Biochemist: The target is an ABM domain-containing protein from Planctomycetia.

Target sequence: MICLAVTFVIKPASEDRAADCFRRLMEHSQSEPGCRMYLFHRCPTDPRKFFVYEQYDDEDALQAHNNSAHYAHYVRQELPPLVESVDLEKYVPL

Starting nanobody, numbered sequentially: QVQLQESGGGLVQPGGSLRLSCSASGSIFSISDMGWYRQALGKQRELVANITTGGSTIYIDSVKGRFTISRDNAKNMVYLQMNSLKPEDTAVYFCNAWPDRSVDEIKMKNYWGQGTQVTVSS

Computed backbone of the complex, before any changes:
Amino acid sequence: MICLAVTFVIKPASEDRAADCFRRLMEHSQSEPGCRMYLFHRCPTDPRKFFVYEQYDDEDALQAHNNSAHYAHYVRQELPPLVESVDLEKYVPL
Amino acid sequence: QVQLQESGGGLVQPGGSLRLSCSASGSIFSISDMGWYRQALGKQRELVANITTGGSTIYIDSVKGRFTISRDNAKNMVYLQMNSLKPEDTAVYFCNAWPDRSVDEIKMKNYWGQGTQVTVSS
């Protein structure tokens, strides 16, 4: 199982567009057979800060996510003009 | 310091060709999916093409078959070959470096170049 902790900082004035984009990305990602967890969070004290926790069965499941139509549309196409920075760390379950 | 530098813009006639180039620092380039975006006057910045570290490409529908994105990892360069140019391709074209999820860890700002103007007019 592969676990990803991803934090996005969104450009000022783009927060609501990013939130809509993240909701749609989450809905599609949760339908993937090899995706065990995909949950976006919004920071309660910083409106520009978003966090997603992701879990995949294996590397093949992660690659299926990265090659999906919804990843291409939301992450590669829609998000880059809205995002200031990304922090990503990989984990495995204990 | 300058992270991304575009070149190759200019004025062309409809049906003409241009090749855009973007140089990146090696530390940014090696961990990034590289992309070209464009912004026409009064419009939002939109994707044109993106290429992953592994060479997988995407294009918006309006440029498929006319534009080709490529990367030279040894030179830390990304290119956009633009053929069969149309007036609607007129925009400022920006180079972008977006974090590649295949690396073990990312702590990265989303980097943009300063832009290069492409004008297609008769």

Structural biologist: All structures and binding effects here are computed predictions, not measurements.

Biochemist: What does serine in place of the nanobody's Glu105 do?

Structural biologist: Glu105, in CDR3, lies near the target's Glu89. Predicted affinity rises, and this becomes the working design. Serine only grazes target Leu88 and Glu89, so the benefit probably comes from removing repulsion between negative charges.

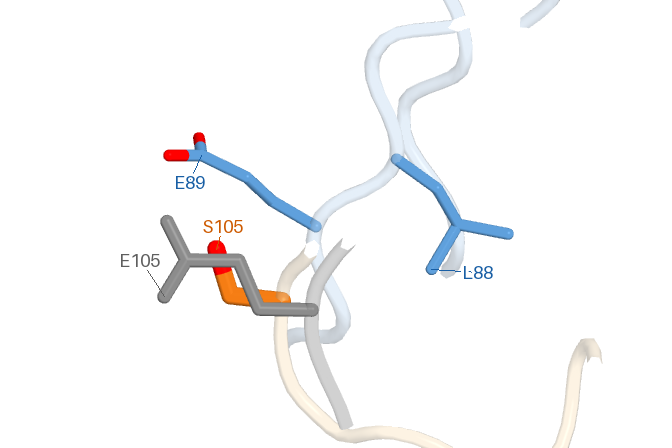
Serine (orange) in place of Glu105 (gray), with target Leu88 and Glu89 in blue. In every panel, a dashed line is a polar contact in that particular model; the text follows the consensus of the predictions, so the two can differ.

Biochemist: Building on that, what about proline in place of Asn110?

Structural biologist: This CDR3 asparagine hydrogen-bonds to the target backbone at Pro80, Val83 and Glu84. The change is predicted to be neutral and is not kept. Proline still rests against Val83 but loses those bonds; its rigidity may compensate.

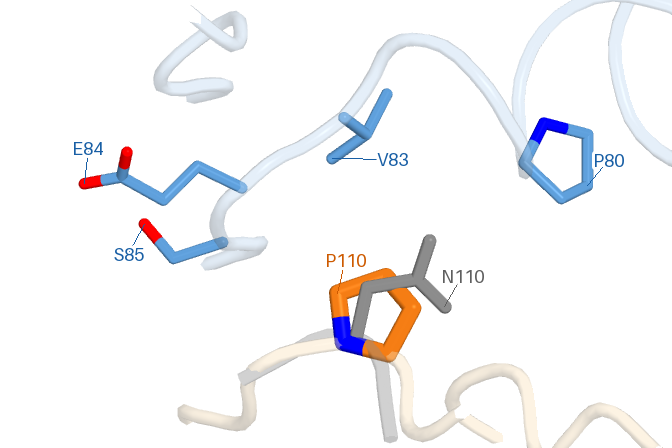
Proline in place of Asn110, with target Pro80, Val83 and Glu84.

Biochemist: And tyrosine in place of Arg101?

Structural biologist: From CDR3, Arg101 forms a salt bridge with target Glu54, hydrogen-bonds to Asn66 and Lys90, and lies against Tyr71 and Leu88. This design is predicted to bind worse. Tyrosine meets target Phe8 and Leu88, which apparently cannot make up for the lost polar bonds.

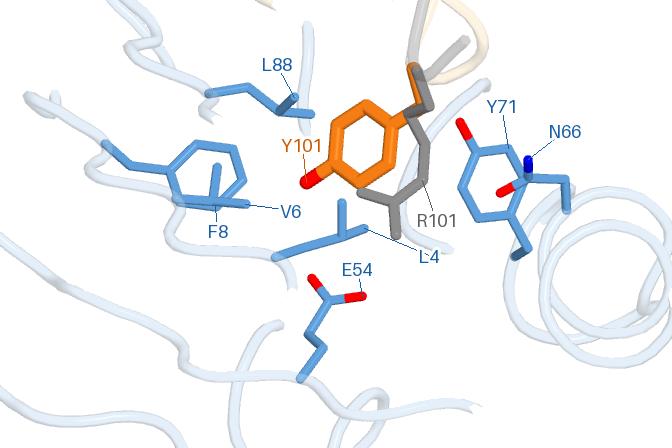
Tyrosine in place of Arg101, with target Phe8, Glu54, Asn66 and Leu88.

Biochemist: How about glycine in place of Asp33, with aspartate in place of Ser102?

Structural biologist: Asp33 in CDR1 pairs with target Arg76, while Ser102 in CDR3 makes a backbone hydrogen bond to target Lys90. Predicted affinity falls. Glycine has no stable contact, and the new aspartate just brushes target Gln63. Losing the salt bridge is a plausible cause, though either change could be responsible.

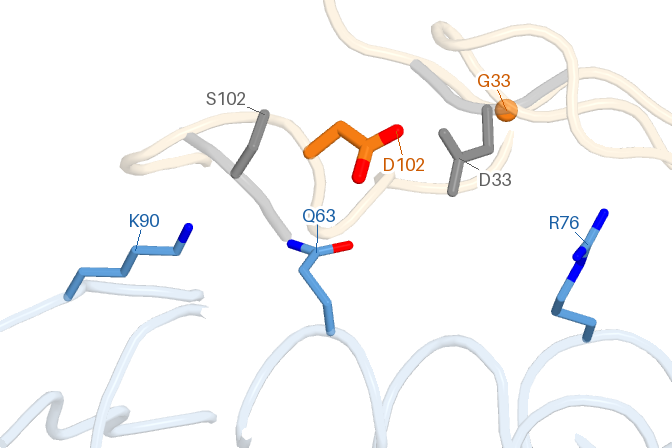
Glycine in place of Asp33 and aspartate in place of Ser102, with target Gln63, Arg76 and Lys90.

Biochemist: What of isoleucine in place of Arg101, plus tryptophan in place of Asp104?

Structural biologist: Arg101 holds target Glu54 and Asn66, and Asp104, also in CDR3, pairs its backbone with target Lys90. The design is less likely to bind, by the model. Tryptophan keeps that bond and leans on Lys90, while isoleucine retains only nonpolar contacts with target Tyr71 and Leu88. The missing arginine bonds may explain it, but the effects cannot be separated.

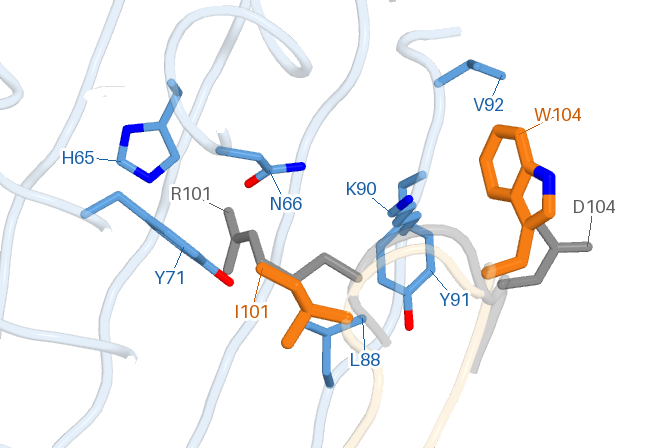
Isoleucine in place of Arg101 and tryptophan in place of Asp104, with target Tyr71, Leu88 and Lys90.

Biochemist: And tyrosine in place of Met108?

Structural biologist: Met108 in CDR3 bonds backbone to backbone with target Val86. The change is predicted to be deleterious. That bond survives, and the small shifts elsewhere offer no clear explanation.

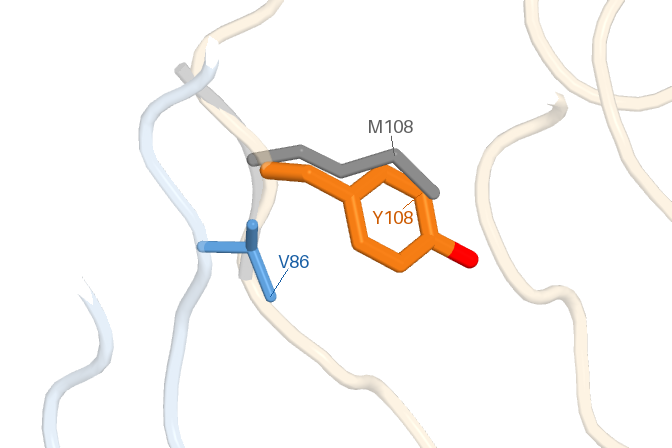
Tyrosine in place of Met108, with target Val86.

Biochemist: What happens with glutamine in place of Pro99 and isoleucine in place of Asp104?

Structural biologist: Pro99 in CDR3 sits against target Val86, and Asp104 has its backbone bond to target Lys90. Predicted affinity falls sharply. Glutamine contacts target Leu88 instead, and isoleucine touches Lys90 without the bond. The binder's Arg101 and Ser102 lose hydrogen bonds too, suggesting that together the changes unseat the loop.

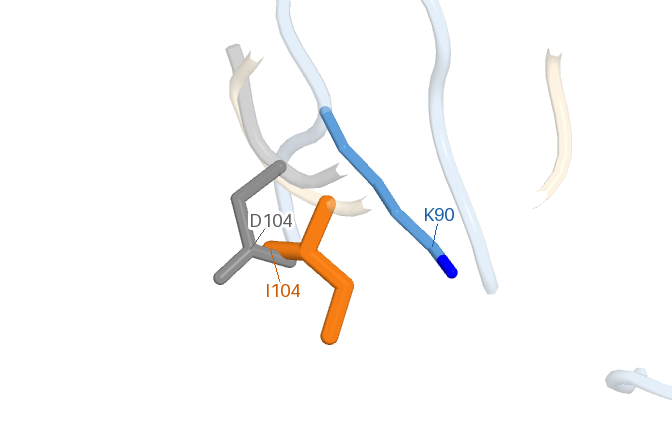
Isoleucine in place of Asp104, with target Lys90.

Biochemist: How does lysine in place of Asn110 fare?

Structural biologist: Asn110 ties CDR3 to the target backbone at Pro80, Val83 and Glu84. This design is predicted to bind far more weakly. Lysine lies along target Val83 to Ser85 and bonds only to Glu84, while the binder's Pro99, Arg101 and Ser102 lose contacts. Since proline is tolerated, the long, charged side chain seems a likelier cause than the lost bonds alone.

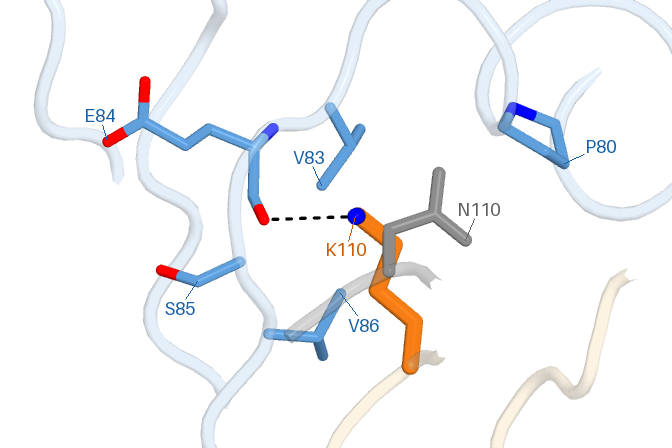
Lysine in place of Asn110, with target Pro80, Val83, Glu84 and Ser85.

Biochemist: And leucine in place of Ser102?

Structural biologist: Ser102 makes a backbone hydrogen bond to target Lys90. The design is predicted to bind worse. Leucine keeps the bond and reaches target Gln63, but neighbouring Arg101 loses its own bond to Lys90, perhaps because the extra bulk shifts the loop.

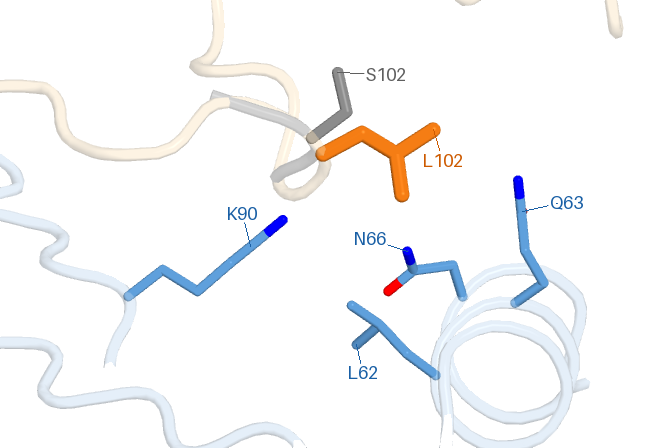
Leucine in place of Ser102, with target Gln63 and Lys90.

Biochemist: What about tyrosine in place of both Ser102 and Ile106?

Structural biologist: These CDR3 residues make backbone bonds to target Lys90 and Leu88, respectively. The pair is predicted to be deleterious. Tyr102 trades Lys90 for target Gln63 and Asn66, while Tyr106 keeps its bond and covers target Val86 and Leu88. The binder's Arg101 loses hold of Leu88 and Lys90, so the rings may crowd it.

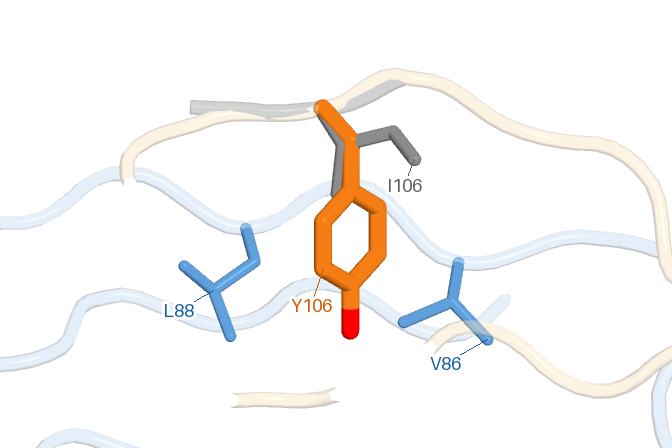
Tyrosine in place of Ile106, with target Val86 and Leu88.

Biochemist: And lysine in place of Pro99?

Structural biologist: Pro99 rests on target Val86. Predicted affinity falls. Lysine hardly reaches target Leu88, and the binder's Trp98 and Arg101 both lose contacts. Proline probably helps hold its neighbours in position.

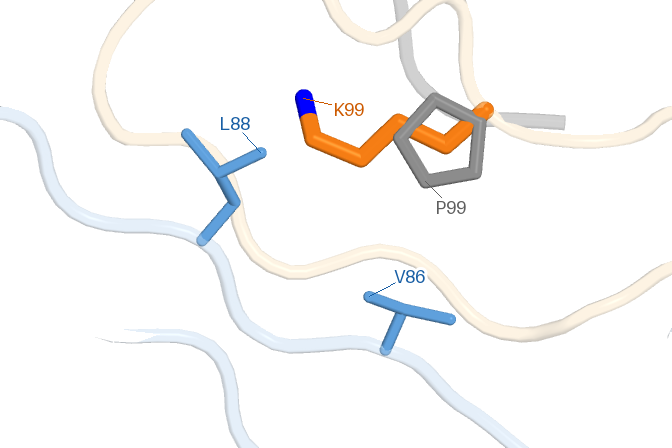
Lysine in place of Pro99, with target Val86 and Leu88.

Biochemist: What does tyrosine in place of Asn96 do?

Structural biologist: Asn96, at the base of CDR3, only skims target Pro80. By the model, this design is less likely to bind. Tyrosine makes fuller contact with Pro80 and the binder's framework gains contacts, so the interface does not account for the result.

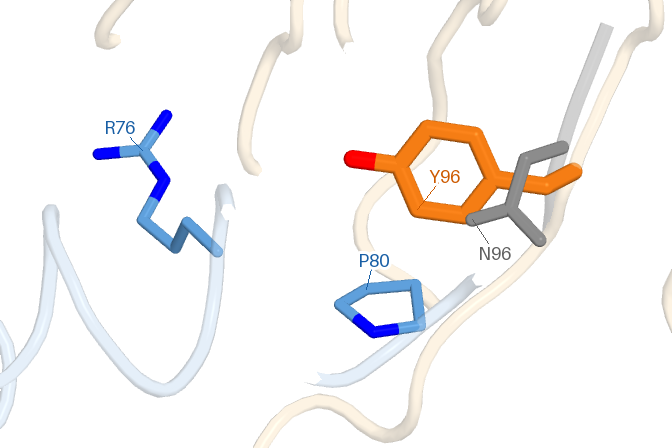
Tyrosine in place of Asn96, with target Arg76 and Pro80.

Biochemist: How about arginine in place of Lys107?

Structural biologist: Lys107 in CDR3 lies against target Asp87. The design is predicted to bind more weakly. Arginine adds a salt bridge to Asp87, but the binder's Arg101 loses its bond to target Lys90, and Asn110 its packing against target Val83. Those losses may outweigh the new charge pair.

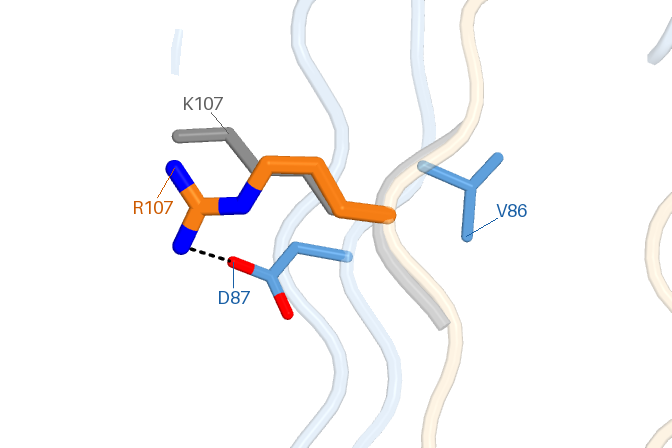
Arginine in place of Lys107, with target Val86 and Asp87.

Biochemist: And glutamate in place of Asp33?

Structural biologist: Asp33 presses against target Arg76 and forms a salt bridge with it. The change is predicted to be beneficial, and it joins Ser105, the only change kept until now, in the working design. Glutamate preserves the bridge, and its extra methylene may let the charges meet with better geometry.

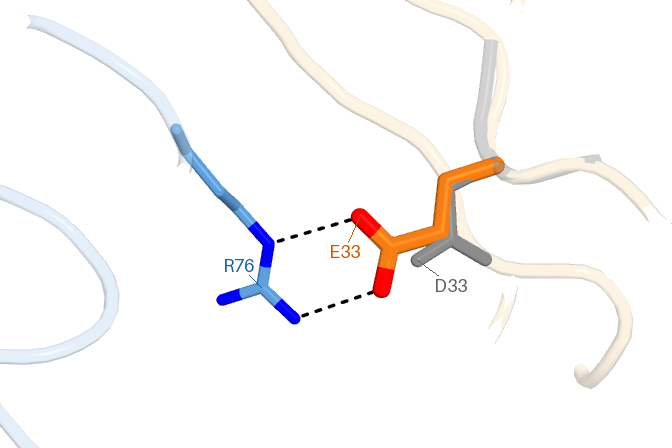
Glutamate in place of Asp33, with target Arg76.

Biochemist: From there, what about alanine in place of Ser105?

Structural biologist: Ser105 has only glancing contact with target Leu88 and Glu89. Predicted affinity is about the same, so serine stays. Alanine sits against Glu89, which suggests that shedding the negative charge matters more here than having a hydroxyl.

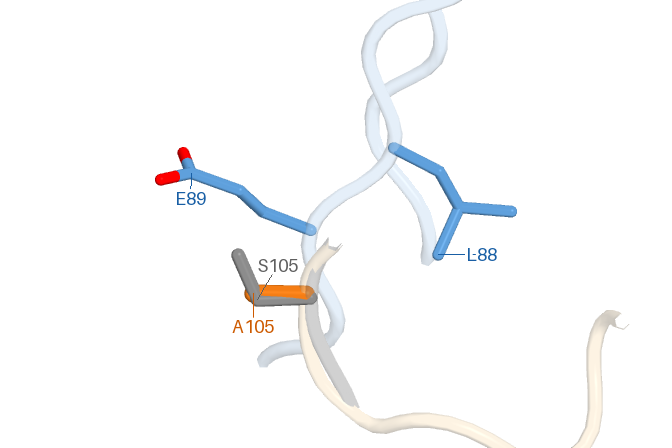
Alanine in place of Ser105, with target Leu88 and Glu89.

Biochemist: And valine in place of Ile58?

Structural biologist: Ile58 in CDR2 leans on target Arg76. The change is predicted to be neutral and is left out. The shorter valine scarcely reaches Arg76, so close packing here seems dispensable.

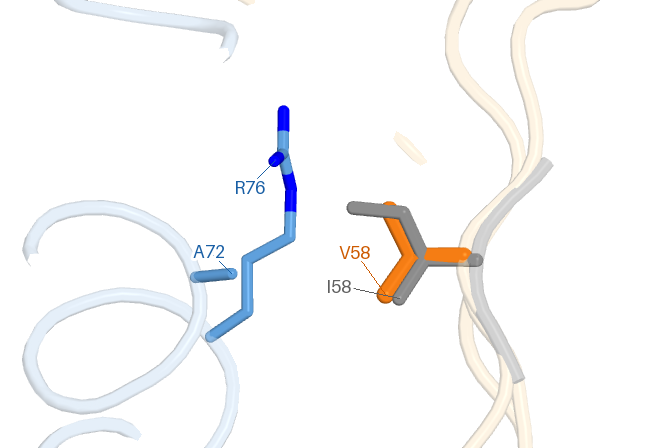
Valine in place of Ile58, with target Ala72 and Arg76.

Biochemist: What of leucine in place of Arg101, with glycine in place of Ser102?

Structural biologist: Arg101 bonds to target Glu54, Asn66 and Lys90, while Ser102 now only grazes Lys90. This design is predicted to bind worse. Glycine also grazes Lys90, and leucine nestles against target Leu62, Asn66 and Tyr71 without polar bonds. Nonpolar contact again looks a poor substitute, although glycine's flexibility could contribute.

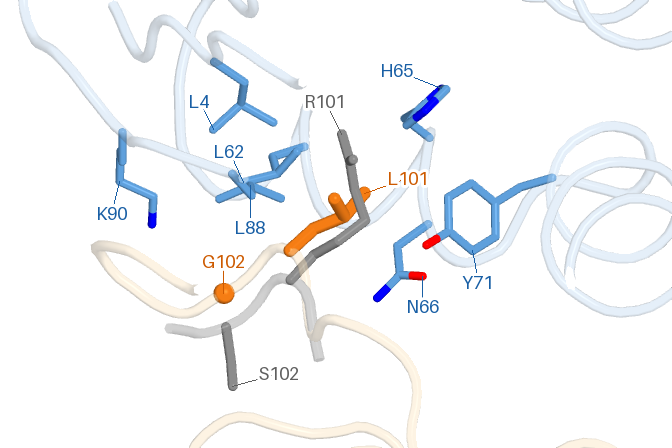
Leucine in place of Arg101 and glycine in place of Ser102, with target Leu62, Asn66, Tyr71 and Lys90.

Biochemist: And glutamine in place of Arg101, with tryptophan in place of Ile106?

Structural biologist: Arg101 has those same bonds, and Ile106 both touches target Leu88 and pairs with its backbone. Predicted affinity holds roughly level, leaving the working design as it is. Glutamine loses the salt bridge but still bonds to target Asn66 and Lys90. Tryptophan moves its backbone bond to Lys90 and lies against that residue and target Tyr91. The retained bonds, the new packing or both may offset the loss.

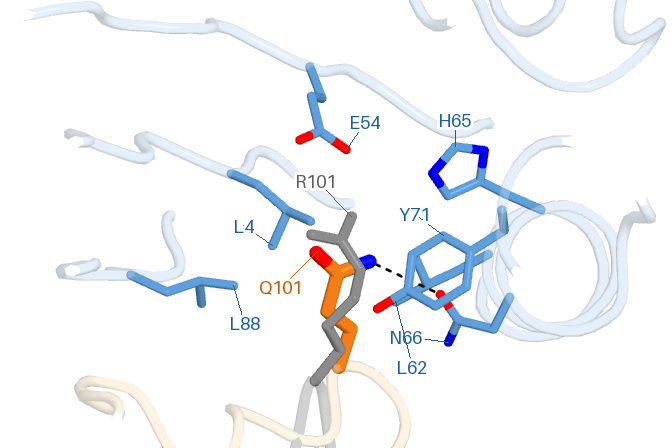
Glutamine in place of Arg101, with target Glu54, Asn66, Tyr71 and Leu88.

Biochemist: How about arginine in place of Thr53, with leucine in place of Ile58?

Structural biologist: Both are in CDR2, where Thr53 has no lasting contact and Ile58 meets target Arg76. The design is predicted to bind more tightly, and both changes are kept. Arg53 finds no stable partner, and Leu58 only brushes target Ala72 and Arg76. The binder's Asp104 gains a salt bridge to target Lys90, which may help, but the local contacts do not explain the gain or credit either change.

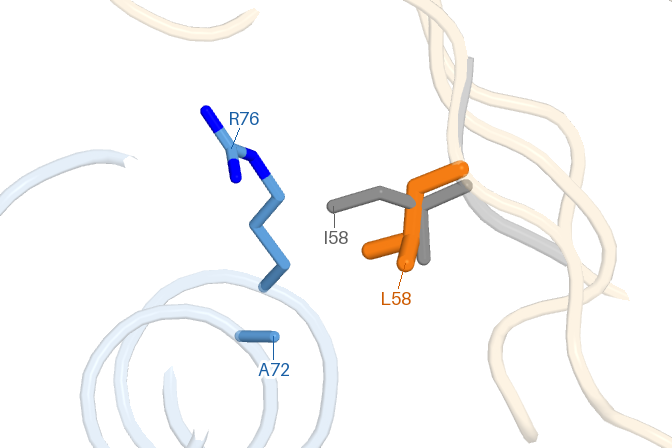
Leucine in place of Ile58, with target Ala72 and Arg76.

Biochemist: Which design comes out best overall?

Structural biologist: That one, carrying Glu33, Arg53, Leu58 and Ser105. It is predicted to bind far better than the starting nanobody, and its interface is modelled with confidence.

Its sequence: QVQLQESGGGLVQPGGSLRLSCSASGSIFSISEMGWYRQALGKQRELVANITRGGSTLYIDSVKGRFTISRDNAKNMVYLQMNSLKPEDTAVYFCNAWPDRSVDSIKMKNYWGQGTQVTVSS

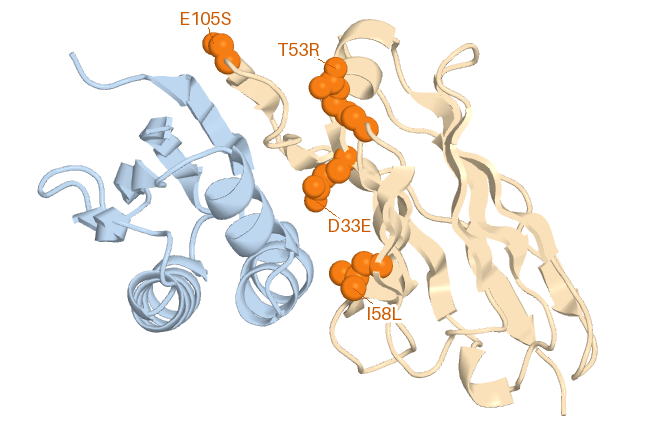
The whole final complex, with the target pale blue, the binder pale orange and side chains that differ from the start as orange spheres.

Biochemist: So what does this target want from a binder?

Structural biologist: The predictions favor a CDR3 that runs along the target strand from Glu84 to Lys90, with backbone bonds from binder positions 104, 106, 108 and 110. The binder's Trp98, never varied, covers a nonpolar patch including target Phe8, Val75 and Val86, with rigid Pro99 beside it. Position 101 suits a long polar side chain: arginine reaches target Glu54 and Asn66, and glutamine is tolerated alongside Trp106.

They also favor glutamate at binder position 33 facing target Arg76, which the binder's Tyr37, Leu47 and Asn50 engage as well, and a small, uncharged residue at 105. Arg53 and Leu58 are favored as a pair.

The predictions argue against a negative charge beside target Glu89, hydrophobic replacements for the binder's Arg101, lysine at 99 or 110, and larger side chains at 96, 102, 107 or 108. Extra contacts seem to be worth little here when they disturb how CDR3 sits.